# Nanobody edits against an MD-2-related lipid-recognition protein

How does a nanobody grip a surface of β-strands and loops where aromatic rings and aliphatic side chains lie among polar and acidic groups? It has to cover the greasy parts without stranding polar atoms away from water. That is the problem at this site on an MD-2-related lipid-recognition domain-containing protein from Rhipicephalinae ticks.

Target sequence: MTGEQDPTVQVTNVTIRNAKLGEKMTIDTAFKITEPLDADPVLYVSFARPDGTELQCPDYISHCELKLCEGTKIDELQLSREWHNKCPILAGDYTTHVSVRLLDMKSSEEFIGNGSVVVTFNIGNGGEIVDWVYFTVYVEE

Starting nanobody: QLQLVESGGGLVQAGGSMRLSCAASRNVASFTVGWHRQAPGKQRELVAKIWRELTHYADSVKGRFTISRDNTKNTVYLQMNSLKVEDTAVYYCAAWNQWTGVEYWGQGTQVTVSS

Modelled complex:
Amino acid sequence: MTGEQDPTVQVTNVTIRNAKLGEKMTIDTAFKITEPLDADPVLYVSFARPDGTELQCPDYISHCELKLCEGTKIDELQLSREWHNKCPILAGDYTTHVSVRLLDMKSSEEFIGNGSVVVTFNIGNGGEIVDWVYFTVYVEE
Amino acid sequence: QLQLVESGGGLVQAGGSMRLSCAASRNVASFTVGWHRQAPGKQRELVAKIWRELTHYADSVKGRFTISRDNTKNTVYLQMNSLKVEDTAVYYCAAWNQWTGVEYWGQGTQVTVSS
Repeated sequence: MTGEQDPTVQVTNVTIRNAKLGEKMTIDTAFKITEPLDADPVLYVSFARPDGTELQCPDYISHCELKLCEGTKIDELQLSREWHNKCPILAGDYTTHVSVRLLDMKSSEEFIGNGSVVVTFNIGNGGEIVDWVYFTVYVEE
Repeated sequence: QLQLVESGGGLVQAGGSMRLSCAASRNVASFTVGWHRQAPGKQRELVAKIWRELTHYADSVKGRFTISRDNTKNTVYLQMNSLKVEDTAVYYCAAWNQWTGVEYWGQGTQVTVSS
């Protein structure tokens, strides 16, 4: 989509480590928030093969819609640590550290296909798109 | 592989309303779909886009335009209210696959707002 915008949330770095079946993968994200987020912001995590075929949210990655404020799930609490799981999320520079265990199962093999999965983060605030970023994860067996 | 066909354009008086439709040749539920416009002598600009239930609007149309979609009909709509002469343009539907970066464009529909 061509309408380039200066997003409210600017992802500046994503580092993925230990993307291997049966292991605990870590995702470190650096980002900048330019205006407070206070309207029930949500992170949407989507998966696709490199050819664009959309994949369903796998059961072992708990929930692919993560509340950025007032979440009660473990991955939501990990994600929101630097703003204490509370809105408003003030303008500033933030980092997150999230761990996900990649189960070694048949469904995982079908999910990852040839070992590449494209991950997209979309962030909504009050029903408005405030940022998105995509990256490819190379999963080892 | 994806075709987009716009309809609903035409002539309308300032202050009036008009609804544009963008029919997709196949399912676009996973795409970001949006409307762009190009006025004579100007660059093409984003008007609105939708991804799932999330939307975004250019500042110049916020509060006046509403983007929506009906996935059962593979159709995306742009409801344009309180139209101004400055809204006169050719309106293009576009769909973006975030994972491949491939863009698909319609041929456009003319919207003319008379004073």

All structures, and all effects on binding, are computed rather than measured. Residues are numbered sequentially along each chain, not by an antibody scheme. Each design is built on and compared with the baseline, the best design so far.

## Design 1: W51->Y

W51->Y, in CDR2, is computed to be unfavorable. The tryptophan rests against target Y44 and N122, whereas the tyrosine variant cannot be placed reliably. The smaller ring may cover this patch less well.

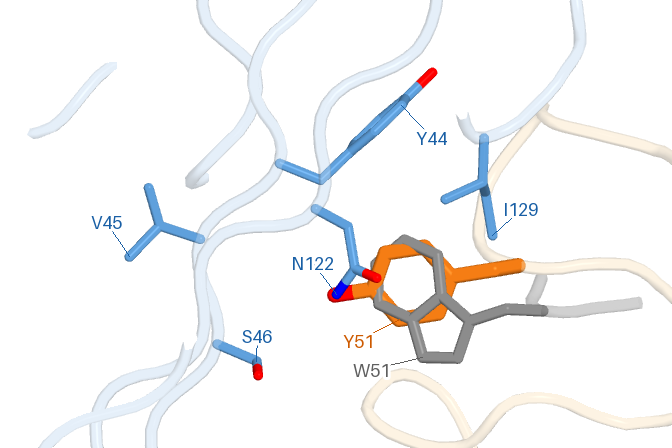
W51->Y, with the old side chain gray, the new one orange, and target residues, including Y44 and N122, blue. Dashes in these pictures mark polar contacts in a single prediction; a bond that most other predictions lack is treated as absent in the text.

## Design 2: L54->G + T55->S

The CDR2 pair L54->G + T55->S scores far below the baseline. Binder L54 nestles among target Y44, G124, G127 and I129, while binder T55 forms backbone hydrogen bonds with the last two. The variant has no dependable pose. Glycine removes a side chain and loosens the backbone, a plausible cost, but this design cannot separate the edits.

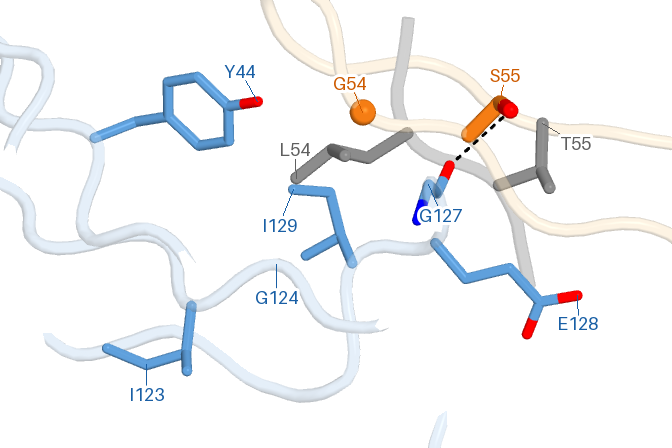
L54->G + T55->S beside target Y44, G124, G127 and I129.

## Design 3: W51->S

W51->S is computed to be strongly unfavorable. Its binding geometry is uncertain, but serine can hardly replace a ring against target Y44 and N122. Tyrosine's milder penalty suggests that aromatic area matters here.

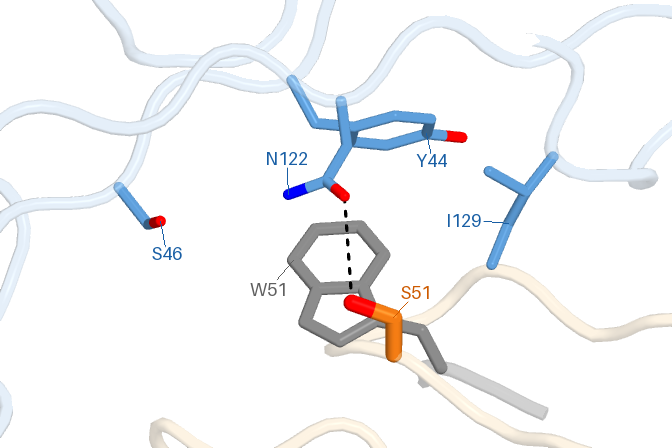
W51->S near target Y44 and N122.

## Design 4: R52->T

With R52->T in CDR2, the design scores far below the baseline. Arginine hydrogen-bonds to target S46. No trustworthy pose emerges for threonine, which may be too short to do the same and also gives up a positive charge near acidic target residues.

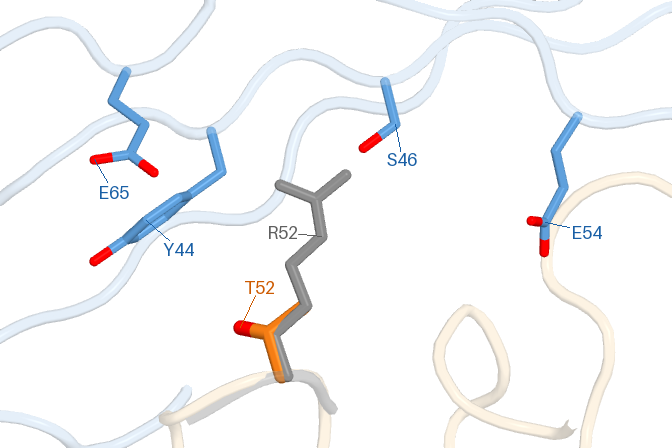
R52->T with target S46, E54 and E65.

## Design 5: L54->S + W96->M

L54->S + W96->M is computed to be highly unfavorable. The edits replace the leucine lying on target Y44 and I129 and the CDR3 tryptophan touching target M1 and W132. The new contacts are unresolved, and neither edit can be blamed alone.

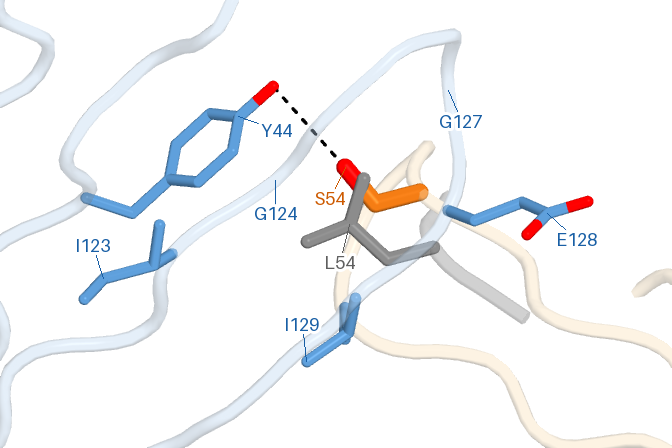
L54->S among target Y44, G124, G127 and I129.

## Design 6: W96->L

W96->L scores above the baseline and is carried forward. Leucine keeps the contact with target W132 and gives up target M1. Nearby, binder W99 gains packing against target S46 but loses its hydrogen bond to target T120. A smaller hydrophobic group apparently suffices, though these mixed changes do not clearly explain the gain.

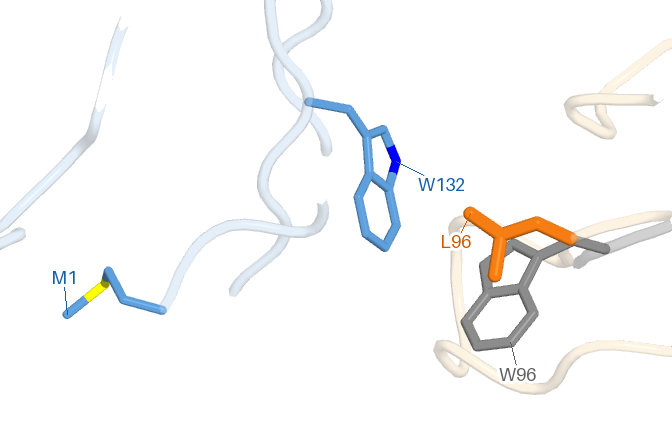
W96->L with target M1 and W132.

## Design 7: Q98->L

In CDR3, Q98->L scores far below the new baseline. Glutamine lies against target W132 and hydrogen-bonds to both it and target N122. Leucine retains only the packing, and binder K49 loses touch with target I129. Hydrophobic contact seems a poor substitute for the amide's bonds.

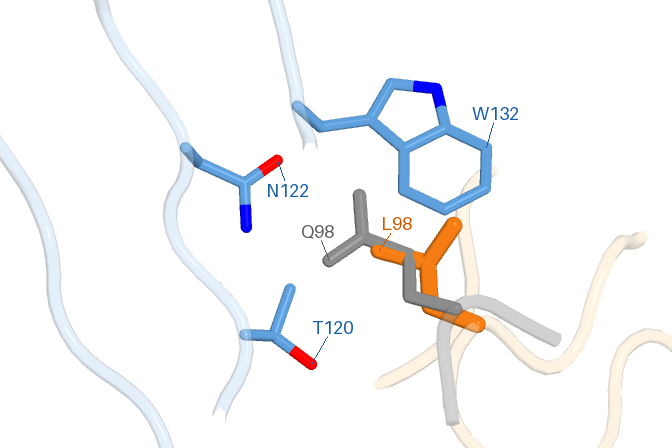
Q98->L beside target T120, N122 and W132.

## Design 8: K49->F

K49->F, in CDR2, is computed to be very unfavorable. In the baseline, lysine forms a salt bridge with target E4 and leans on target I129. The variant's placement is unreliable, so lost charge and a rigid, bulky ring are both possible causes.

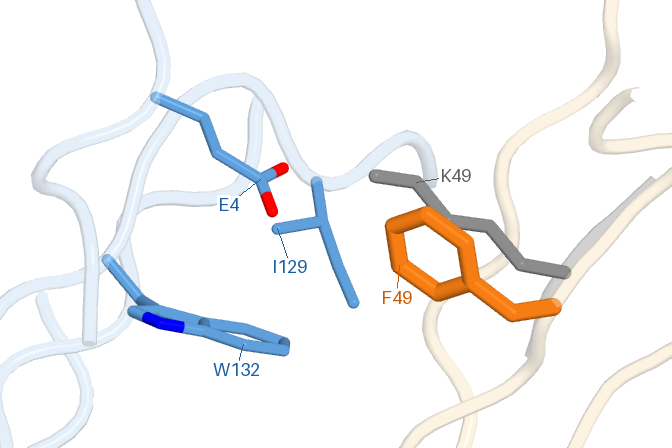
K49->F near target E4, I129 and W132.

## Design 9: K49->E

The charge reversal K49->E scores below the baseline. Glutamate still touches target I129 but cannot form the salt bridge with target E4. Both replacements at this position remove the positive charge, and glutamate's flexibility may explain why it costs less than phenylalanine.

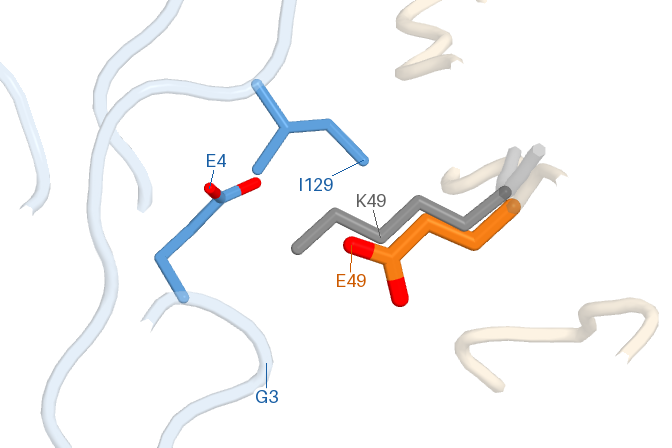
K49->E with target E4 and I129.

## Design 10: T55->S

T55->S alone scores about level with the baseline and is not kept. The hydrogen bonds to target G127 and I129 persist, as main-chain bonds can. Binder E53 gains packing and a hydrogen bond with target Y44 but also approaches the like-charged target E65. Although the baseline has since changed, this result points toward L54->G as the costly edit in design 2.

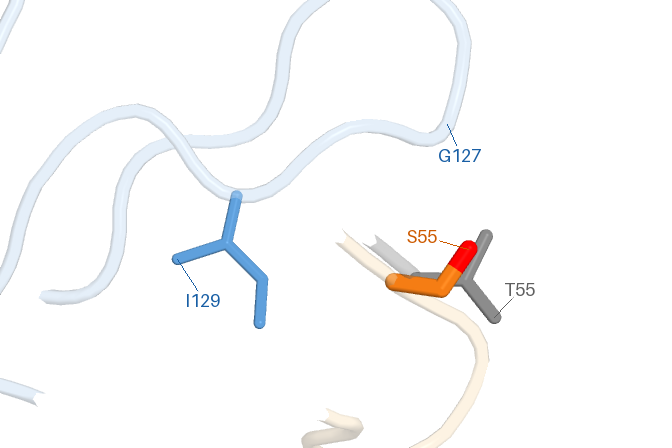
T55->S alongside target G127 and I129.

## Design 11: Q98->S

Q98->S is computed to be strongly unfavorable. Serine still touches target W132, but the hydrogen bonds to target N122 and W132 disappear, and binder W99 loses its packing with target S46 and T120. Taken with the leucine result, this suggests that the position needs both polarity and reach.

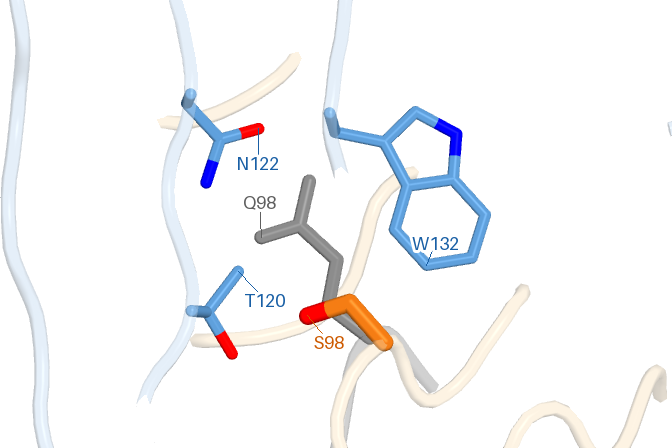
Q98->S near target T120, N122 and W132.

## Design 12: W99->Y

The CDR3 edit W99->Y is computed to be favorable and joins W96->L in the baseline. Tyrosine covers the same target residues as tryptophan: S46, F47, A48, E54, V118 and T120. It also adds a hydrogen bond to target E54, a likely source of the gain.

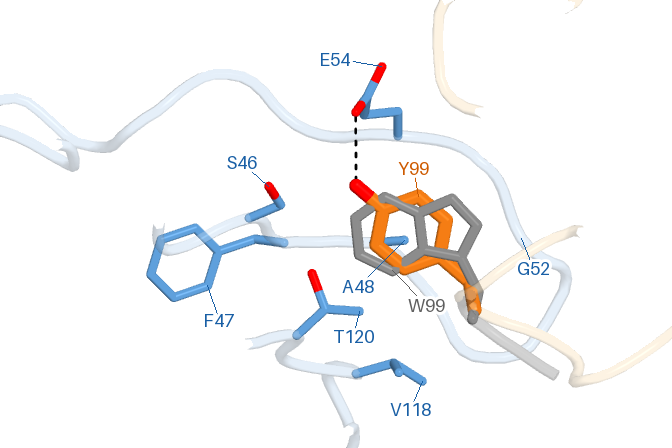
W99->Y with target S46, F47, A48, E54, V118 and T120.

## Design 13: T55->Q

T55->Q is computed to be roughly neutral, so the baseline stands. The backbone bonds to target G127 and I129 again survive, and binder R52 gains a salt bridge with target E54 without evident net benefit. Side-chain identity seems to matter little at position 55.

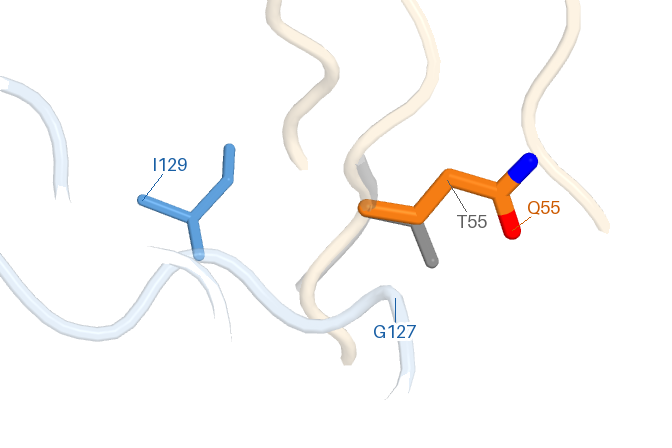
T55->Q beside target G127 and I129.

## Design 14: H56->K + Y99->P

Together, H56->K + Y99->P score above the baseline, and both are kept. In CDR2, histidine's hydrogen bond to target E128 gives way to a lysine salt bridge with target E4 and contact with target I129. Proline covers less than tyrosine and loses the bond to target E54, but retains target A48 and V118 and adds G52. Binder Q98 now meets target T120, and binder T100 meets target D51. Better charge pairing or a stiffer CDR3 could be responsible, since neither edit is tested alone.

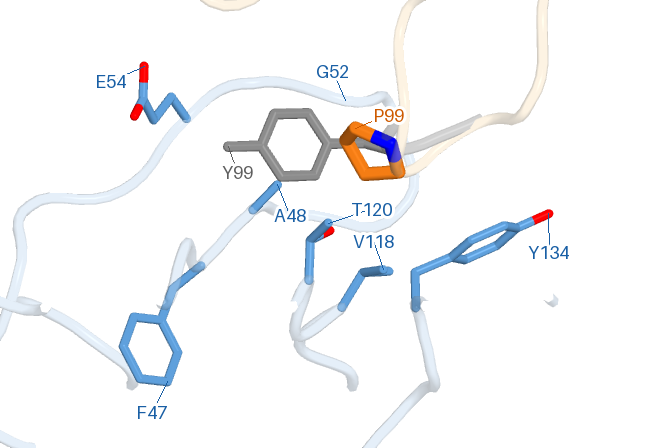
Y99->P with target A48, G52, E54 and V118.

## Design 15: N97->T

N97->T, in CDR3, scores far below the baseline. Asparagine only grazes target D51 and G52, and threonine makes no lasting contact. Binder P99 loses target G52 and binder T100 loses target D51, although binder S30 gains a hydrogen bond to target E54. Asparagine's own contacts hardly explain the penalty; it may support a loop shape that β-branched threonine disturbs.

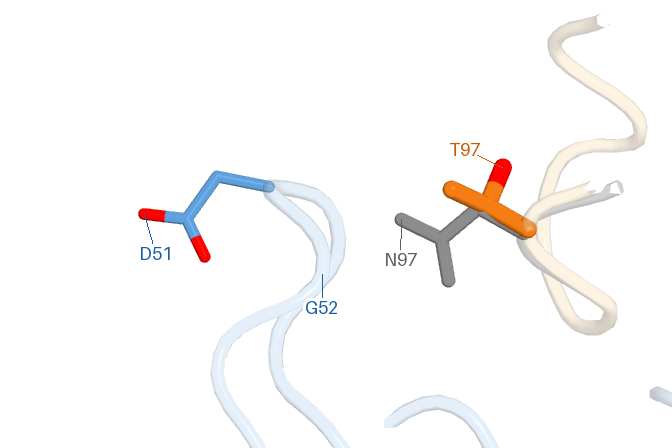
N97->T near target D51 and G52.

## What this target wants from a binder

Design 14 is the best overall and scores far above the start, from which it differs by H56->K + W96->L + W99->P.

Final sequence: QLQLVESGGGLVQAGGSMRLSCAASRNVASFTVGWHRQAPGKQRELVAKIWRELTKYADSVKGRFTISRDNTKNTVYLQMNSLKVEDTAVYYCAALNQPTGVEYWGQGTQVTVSS

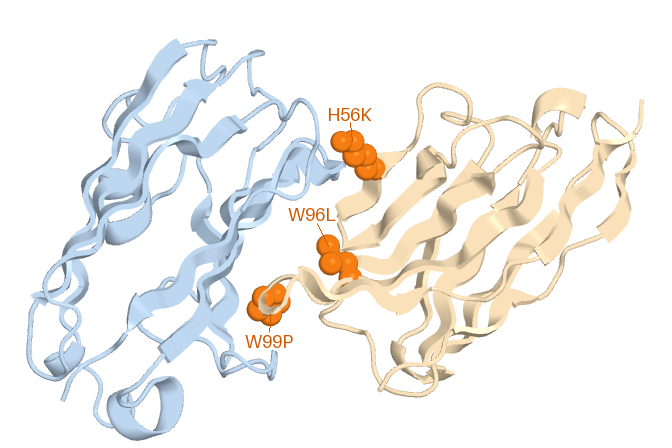
The final complex, with the target pale blue, the binder pale orange, and side chains that differ from the start as orange spheres.

CDR2 and CDR3 carry the confidently predicted interface. In CDR2, the predictions favor a large aromatic at 51 and probably leucine at 54, both against target Y44. They also favor long, positive side chains: lysines at 49 and possibly 56 for target E4, and arginine at 52 for target S46 and E54. Position 55 works through its backbone and tolerates serine or glutamine.

In CDR3, they favor leucine at 96 against target W132, asparagine at 97, and glutamine at 98 to reach target N122. Position 99 covers target A48 and V118, with tyrosine preferred to tryptophan and proline supported only alongside binder K56.

The predictions argue against shrinking binder W51, removing the charge at 49 or 52, or replacing the amides at 97 and 98, even where direct contact looks slight.